Engineer: What surface does the binder cover on this DUF2783 domain-containing protein from Bradyrhizobium? These are the starting sequences.

Target: MMRMSENEHRVVNDLVEEIMDELRGEPAAVQIKVAFAVLAKVISGAARHDPEELKRAAVELNQLMNAVQ

Starting binder: MSEEEIREIERRIRRIRREFEEYAEDLLDDGKFSGKVLLKMVLQYAAIKIIEALLRYNMIDDEIEEFVENVDRFHRRLRRILRKIERRLRRRRR

Computed backbone of the complex, before any changes:
Amino acid sequence: MMRMSENEHRVVNDLVEEIMDELRGEPAAVQIKVAFAVLAKVISGAARHDPEELKRAAVELNQLMNAVQ
Amino acid sequence: MSEEEIREIERRIRRIRREFEEYAEDLLDDGKFSGKVLLKMVLQYAAIKIIEALLRYNMIDDEIEEFVENVDRFHRRLRRILRKIERRLRRRRR
Repeated sequence: MMRMSENEHRVVNDLVEEIMDELRGEPAAVQIKVAFAVLAKVISGAARHDPEELKRAAVELNQLMNAVQ
Repeated sequence: MSEEEIREIERRIRRIRREFEEYAEDLLDDGKFSGKVLLKMVLQYAAIKIIEALLRYNMIDDEIEEFVENVDRFHRRLRRILRKIERRLRRRRR
């Protein structure tokens, strides 16, 4: 998991509320599919910007996957 | 890593992605699953997309190969869970 500053937490919360306002009224399945699509776009963007950082993300994700098993 | 080993990883991830999308799409449309199952699906999806990106940028090495093996194991466990949920949903629809 990434460590975030207090200001970063506030920005994330504000963006999430804006996104949820736009999704309000949509079926839950649609909202979840939107979340998956956004995640895929973020990963693609991160890979273009810094592919070496993506390898570090893989290590962190592997640890989280082991923790939830 | 040889080109053949990388192509094997690519085929494996392509299979895992196809299988994941098949089961997950049906369950996501119904929206009837626990938050723990949803968390596992999100983690699996993220892992698949990270490996696909690493393949695209030619960044597969021995460490990533180990990650691919773990993702494959995680996929098989998750697939088993999702198949149980699917069978329960089909019974209720009858």

Analyst: It covers a helical, largely nonpolar stretch of the target, including Ile32, Phe36, Ile43, Leu61 and Met65, with charged residues such as Lys33, Glu52 and Lys55 alongside. All structures and outcomes here are computed, not measured, so real binding may differ.

Engineer: Each round alters the template, the best binder so far. What comes of lysine 36 to arginine, in the binder's second helix?

Analyst: Lys36 has no stable target contact, and the replacement leaves the score level. Arginine hydrogen-bonds to the backbone of target Val68, apparently to little benefit.

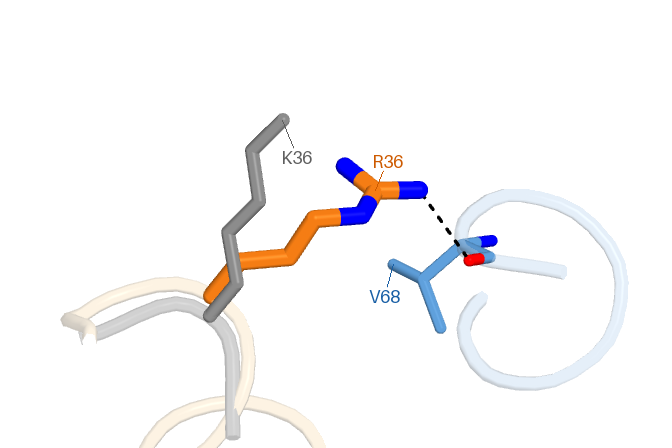
Lysine 36 to arginine near target Val68, with the old side chain gray, the new one orange and target residues blue. Here and below, any dashes link polar atoms that lie close in one sampled model; some don't hold up in repeat predictions, and the text doesn't count them.

Engineer: And valine 42 to isoleucine, in the same helix?

Analyst: Val42 rests against target Phe36. Predicted affinity is essentially unchanged. The slightly larger isoleucine meets the same ring, and the template keeps valine.

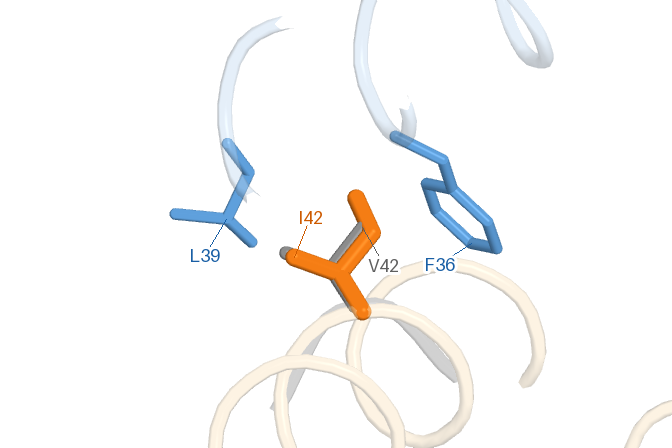
Valine 42 to isoleucine, with target Phe36 and Leu39.

Engineer: What about tyrosine 45 to phenylalanine, methionine 59 to alanine and glutamate 65 to valine together?

Analyst: Tyr45, in the second helix, touches target Phe36 and Ala40. Met59, in a loop, lies against target Pro51, Glu52 and Lys55, while Glu65, in the third helix, has no steady partner. The combination is superior by the score and becomes the template.

Phe45 adds target Leu39, Ala59 makes a backbone hydrogen bond to target Lys55, and Val65 stays clear of the target. Elsewhere, binder Tyr57 leaves target Pro51, binder Val71 leaves target Met65, and binder Glu63 nears the like-charged target Glu52. Shedding a hydroxyl may suit the oily patch around Phe45, but no single replacement can be credited.

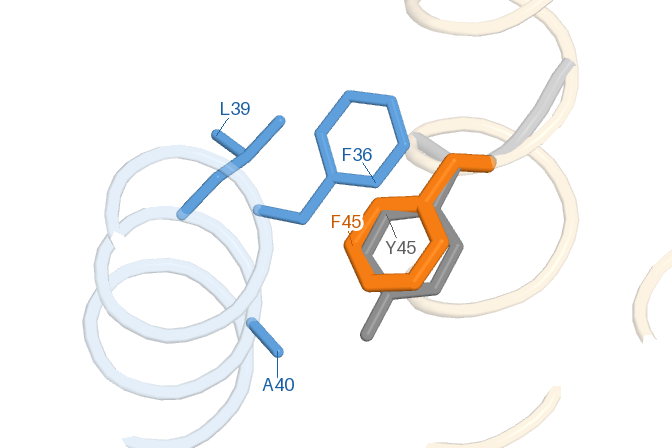
Tyrosine 45 to phenylalanine, with target Phe36, Leu39 and Ala40.

Engineer: How does glutamate 25 to phenylalanine fare, in the first helix?

Analyst: Glu25 forms a salt bridge with target Lys33. The score hardly moves, so glutamate stays. The new ring leans on target Phe36, perhaps making up for the lost charge pair.

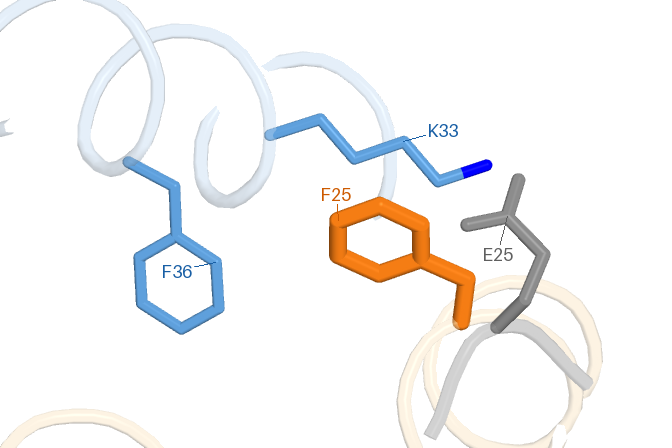
Glutamate 25 to phenylalanine, with target Lys33 and Phe36.

Engineer: What does valine 42 to isoleucine do on this template?

Analyst: Val42 still touches target Phe36, and predicted affinity again holds steady. Isoleucine finds no additional partner and is not adopted.

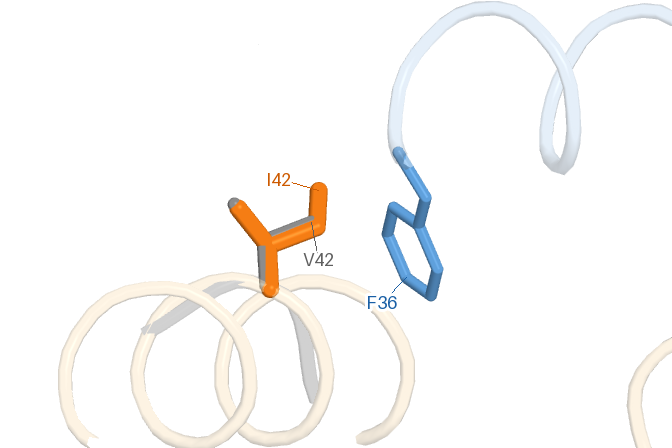
Valine 42 to isoleucine beside target Phe36.

Engineer: And leucine 28 to isoleucine?

Analyst: Leu28, in the first helix, contacts target Ile32, Lys33 and Phe36. Predicted affinity is higher, and the template takes the replacement. Isoleucine keeps those neighbors and adds target Ala29. The two side chains are the same size, so branching nearer the backbone probably fits this surface better.

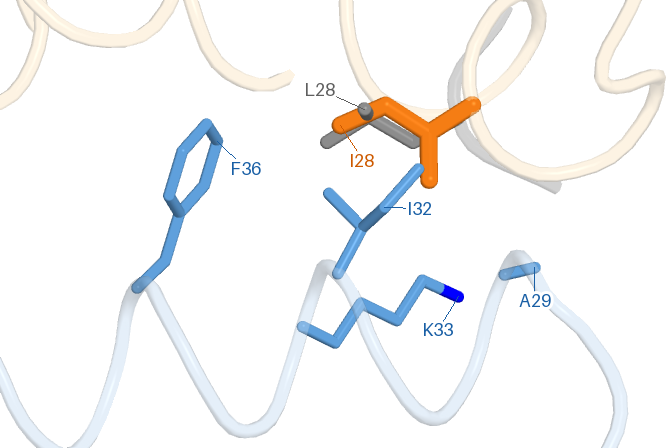
Leucine 28 to isoleucine, with target Ala29, Ile32, Lys33 and Phe36.

Engineer: What follows from leucine 43 to glutamine, arginine 56 to glutamate and phenylalanine 74 to glutamine?

Analyst: In the second helix, Leu43 nestles against target Leu61, Leu64, Met65 and Val68, and Arg56 hydrogen-bonds to target Ser44. Phe74, in the third, covers target Met65, Val68 and Gln69. The set scores about even with the template and is not kept.

Gln43 retains target Leu61 and Met65, Gln74 only Met65, and Glu56 has no stable contact. Binder Arg77 also loses its hydrogen bond to target Gln69. Possibly in compensation, binder Lys36 settles on target Val68 and bonds to the backbone of Gln69, while binder Lys40 bonds to that of Val68.

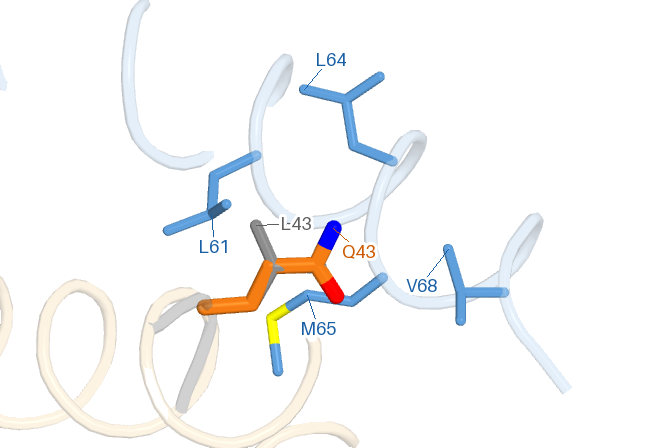
Leucine 43 to glutamine, with target Leu61, Leu64, Met65 and Val68.

Engineer: How about leucine 38 to tryptophan, early in the second helix?

Analyst: Leu38 sits against target Ile32. This design is inferior by the score. Tryptophan keeps that contact, but binder Phe33 loses it, and binder Ile28 loses target Ala29 and Lys33. The bulky ring seems to displace its neighbors.

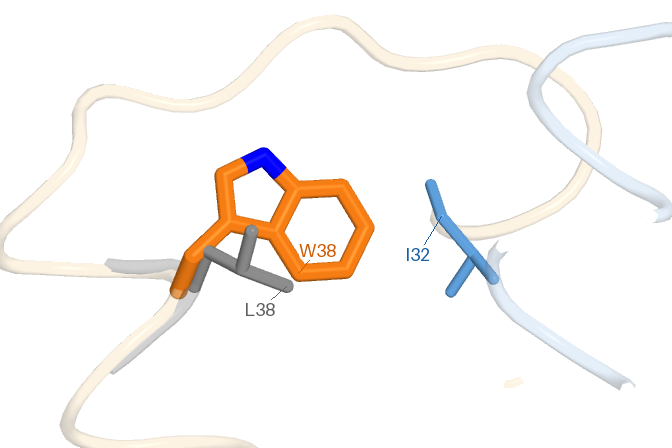
Leucine 38 to tryptophan beside target Ile32.

Engineer: What does lysine 36 to arginine give now?

Analyst: Lys36 lacks a steady partner here too. There is no clear change in predicted affinity, so lysine remains. Arginine again reaches the backbone of target Val68, while binder Leu38 slips off target Ile32.

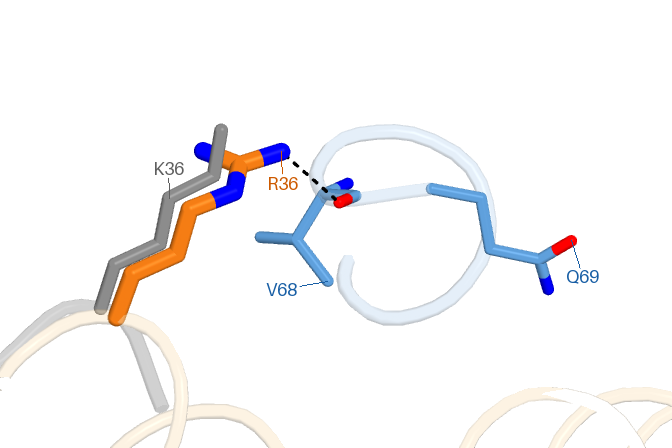
Lysine 36 to arginine, with target Val68 and Gln69.

Engineer: And lysine 49 to glycine, in the second helix?

Analyst: Lys49 lies across target Ala40 and Ile43. With glycine, predicted affinity is lower. It only grazes Ile43, although binder Ala59 gains target Pro51. Lysine's carbon chain probably supplies useful nonpolar packing, and glycine can also loosen a helix.

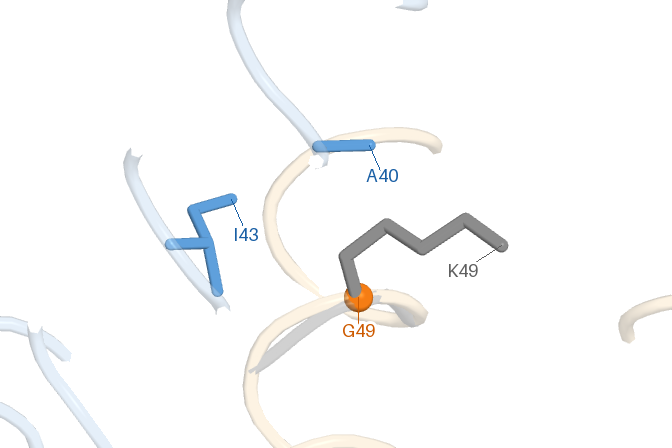
Lysine 49 to glycine, with target Ala40 and Ile43.

Engineer: What about phenylalanine 20 to threonine, leucine 43 to glutamate and glutamate 63 to glutamine together?

Analyst: Phe20, in the first helix, just brushes target Phe36. Leu43 occupies the patch of target Leu61, Leu64, Met65 and Val68. Glu63, in the third helix, touches target Lys55 near Glu52. The result is far inferior by the score, and the binder cannot be placed reliably, so its contacts are unknown. A charge on that oily patch is a plausible cause, given that neutral glutamine was tolerated in another combination, but the other replacements may contribute.

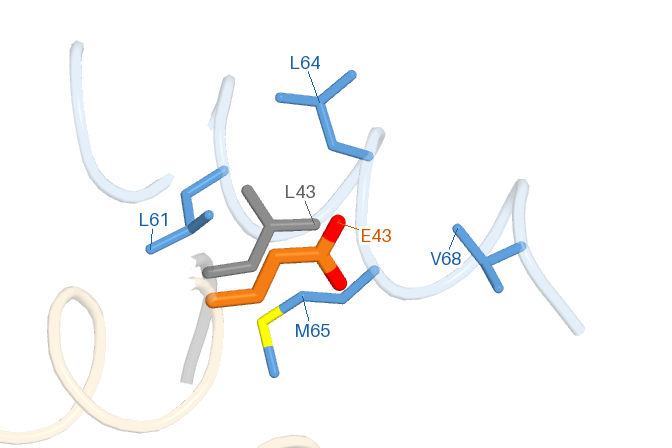
Leucine 43 to glutamate, with target Leu61, Leu64, Met65 and Val68.

Engineer: And glutamate 63 to aspartate alone?

Analyst: Glu63 rests on target Lys55, close to the negative target Glu52. The score stays about the same, and so the template stands. Aspartate forms a salt bridge with Lys55, and binder Ala59 gains target Pro51, but the nearby like charge persists and may limit any benefit.

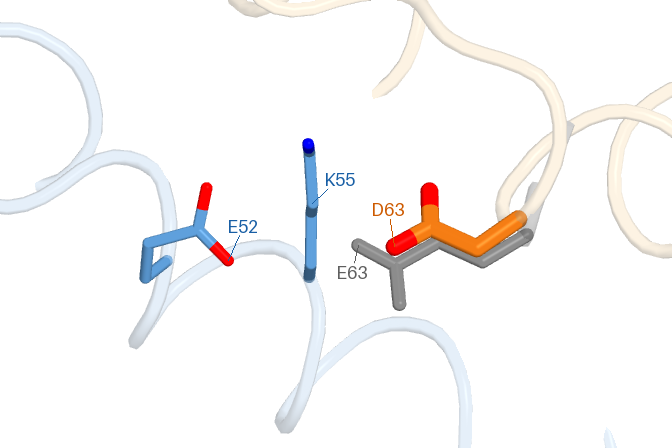
Glutamate 63 to aspartate, with target Glu52 and Lys55.

Engineer: How does tyrosine 57 to valine turn out, at the end of the second helix?

Analyst: Tyr57 contacts target Ala47 and Arg48. Valine is superior by the score and enters the template. It holds both contacts, while binder Ala53 gains target Ile43 and binder Leu38 loses target Ile32. The smaller side chain may let this end of the helix sit closer.

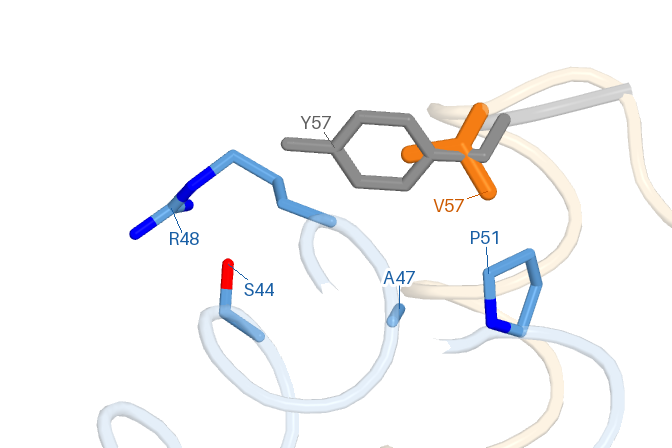
Tyrosine 57 to valine, with target Ser44, Ala47, Arg48 and Pro51.

Engineer: What about alanine 47 to tyrosine, midway along that binder helix?

Analyst: Binder Ala47 touches target Met65. Predicted affinity is much lower with the replacement. Tyrosine reaches target Leu61 as well as Met65, but binder Leu43 loses Leu61 and Val68, and binder Lys40 also loses Val68. The ring likely wedges the helices apart.

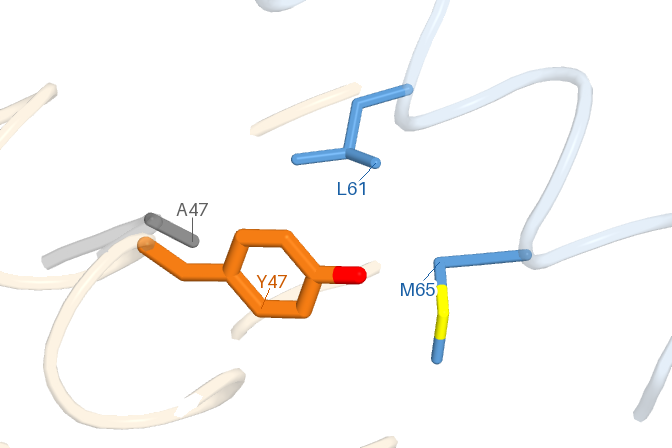
Alanine 47 to tyrosine, with target Leu61 and Met65.

Engineer: And lysine 49 to tyrosine?

Analyst: Lys49 spans target Ala40 and Ile43. The variant proves inferior by the score. Tyrosine keeps both partners and binder Arg56 gains a hydrogen bond to target Ser44, yet binder Ile50 loses target Ala58. Considered with glycine, this suggests that a long, flexible chain fits best of those tried.

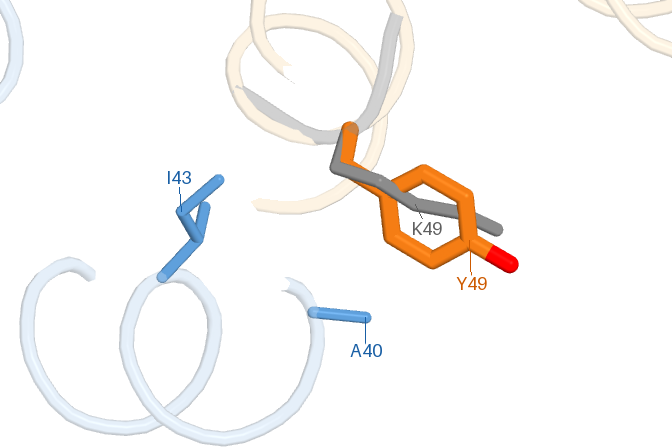
Lysine 49 to tyrosine, with target Ala40 and Ile43.

Engineer: What happens with leucine 54 to tryptophan, in the binder's second helix?

Analyst: Binder Leu54 fits against the target's Pro51, Leu54 and Lys55. Tryptophan makes the design far inferior by the score. It trades target Pro51 for Ala58. Binder Ile50 shifts from target Leu54 and Ala58 to Ala57, and binder Ala53 from target Ile43 to Leu54. The ring appears to force its neighbors out of place.

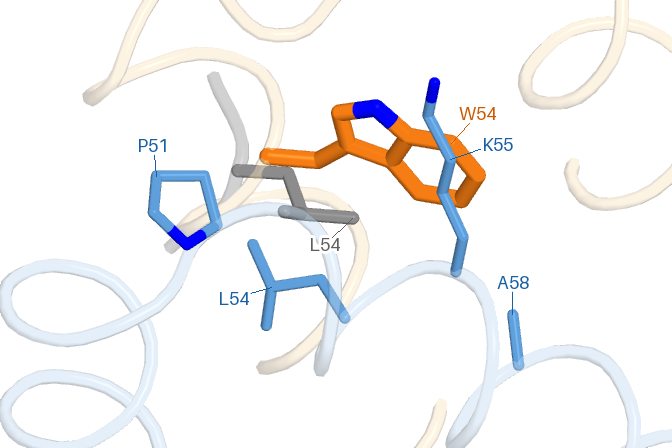
Leucine 54 to tryptophan, with target Pro51, Leu54, Lys55 and Ala58.

Engineer: And leucine 54 to phenylalanine?

Analyst: The leucine starts from the same site, on target Pro51, Leu54 and Lys55. Predicted affinity is lower, though less severely than with tryptophan. Phenylalanine gives up Pro51, and binder Leu43, Ala53 and Val57 lose target Val68, Ile43 and Arg48, respectively. The penalty seems to grow with ring size.

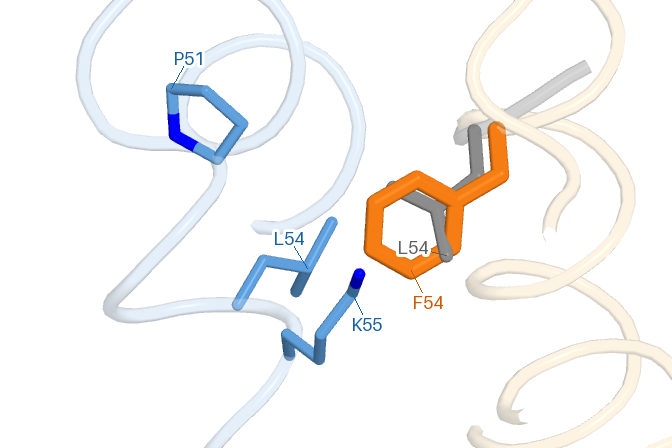
Leucine 54 to phenylalanine, with target Pro51, Leu54 and Lys55.

Engineer: How does alanine 47 to glycine compare?

Analyst: Binder Ala47 rests on target Met65. The score shows no real difference, and alanine stays. Glycine merely skims target Leu61, while binder Val71 picks up Met65. Staying small apparently matters more here than the methyl contact does.

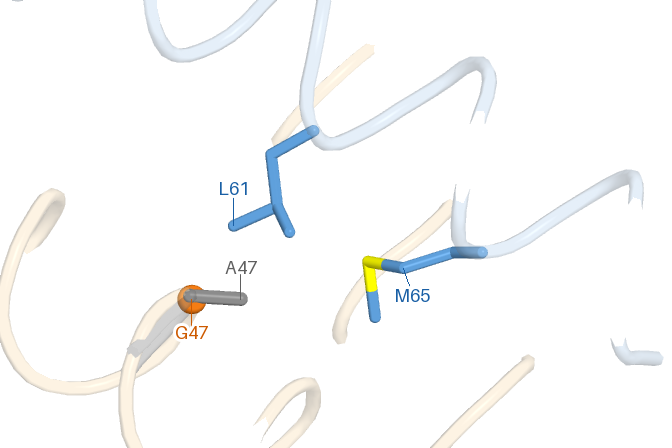
Alanine 47 to glycine, with target Leu61 and Met65.

Engineer: And phenylalanine 74 to threonine?

Analyst: Phe74 covers target Met65, Val68 and Gln69. Predicted affinity is comparable, so the template is unaltered. Threonine keeps only Met65, suggesting that the ring's other contacts add little.

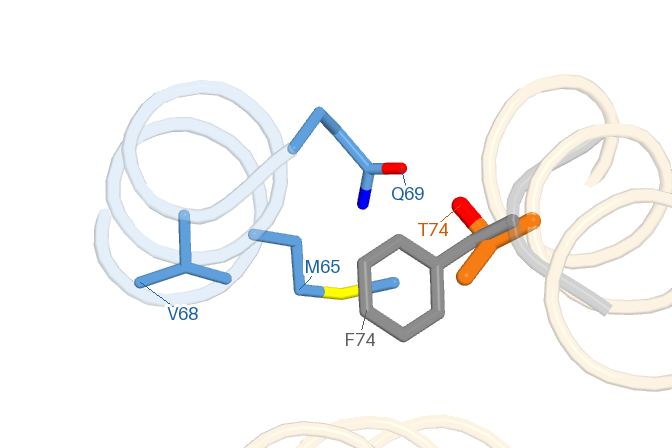
Phenylalanine 74 to threonine, with target Met65, Val68 and Gln69.

Engineer: Which design is best overall?

Analyst: It is the template carrying leucine 28 to isoleucine, tyrosine 45 to phenylalanine, tyrosine 57 to valine, methionine 59 to alanine and glutamate 65 to valine. It is far superior to the start by the score, with a confidently predicted interface.

Final binder: MSEEEIREIERRIRRIRREFEEYAEDLIDDGKFSGKVLLKMVLQFAAIKIIEALLRVNAIDDEIVEFVENVDRFHRRLRRILRKIERRLRRRRR

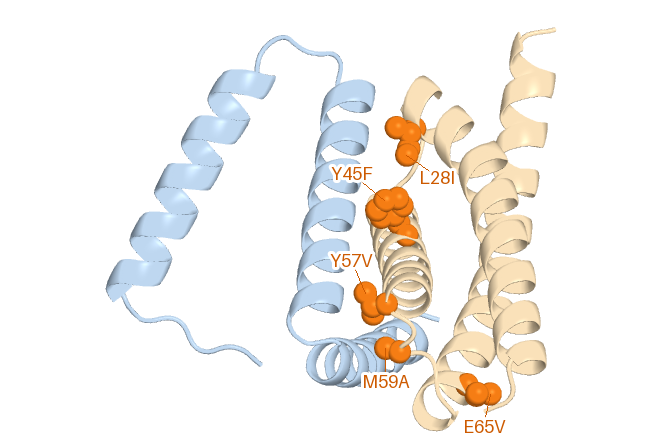
The final complex, with the target pale blue, the binder pale orange and side chains that differ from the start as orange spheres.

Engineer: So what does this target want from a binder?

Analyst: The predictions favor closely fitted nonpolar side chains, mostly along the binder's second helix. Binder Ile28, Val42 and Phe45 gather around target Phe36, and binder Leu43 covers target Leu61, Leu64, Met65 and Val68. Binder Ile50 and the long chain of Lys49 meet target Ile43. The preferred binder residues are small at 47, leucine at 54 and compact valine at 57. Binder Phe67 on target Leu61, and salt bridges from binder Asp29 and Asp61 to target Lys33 and Lys55, are present but untested.

The predictions disfavor large rings at binder positions 38, 47 and 54, glycine or tyrosine at 49, and possibly a negative charge at 43. Binder positions 36, 63 and 74 tolerate the alternatives tried. Throughout, an added contact seems worth little if it pushes neighboring side chains off the target.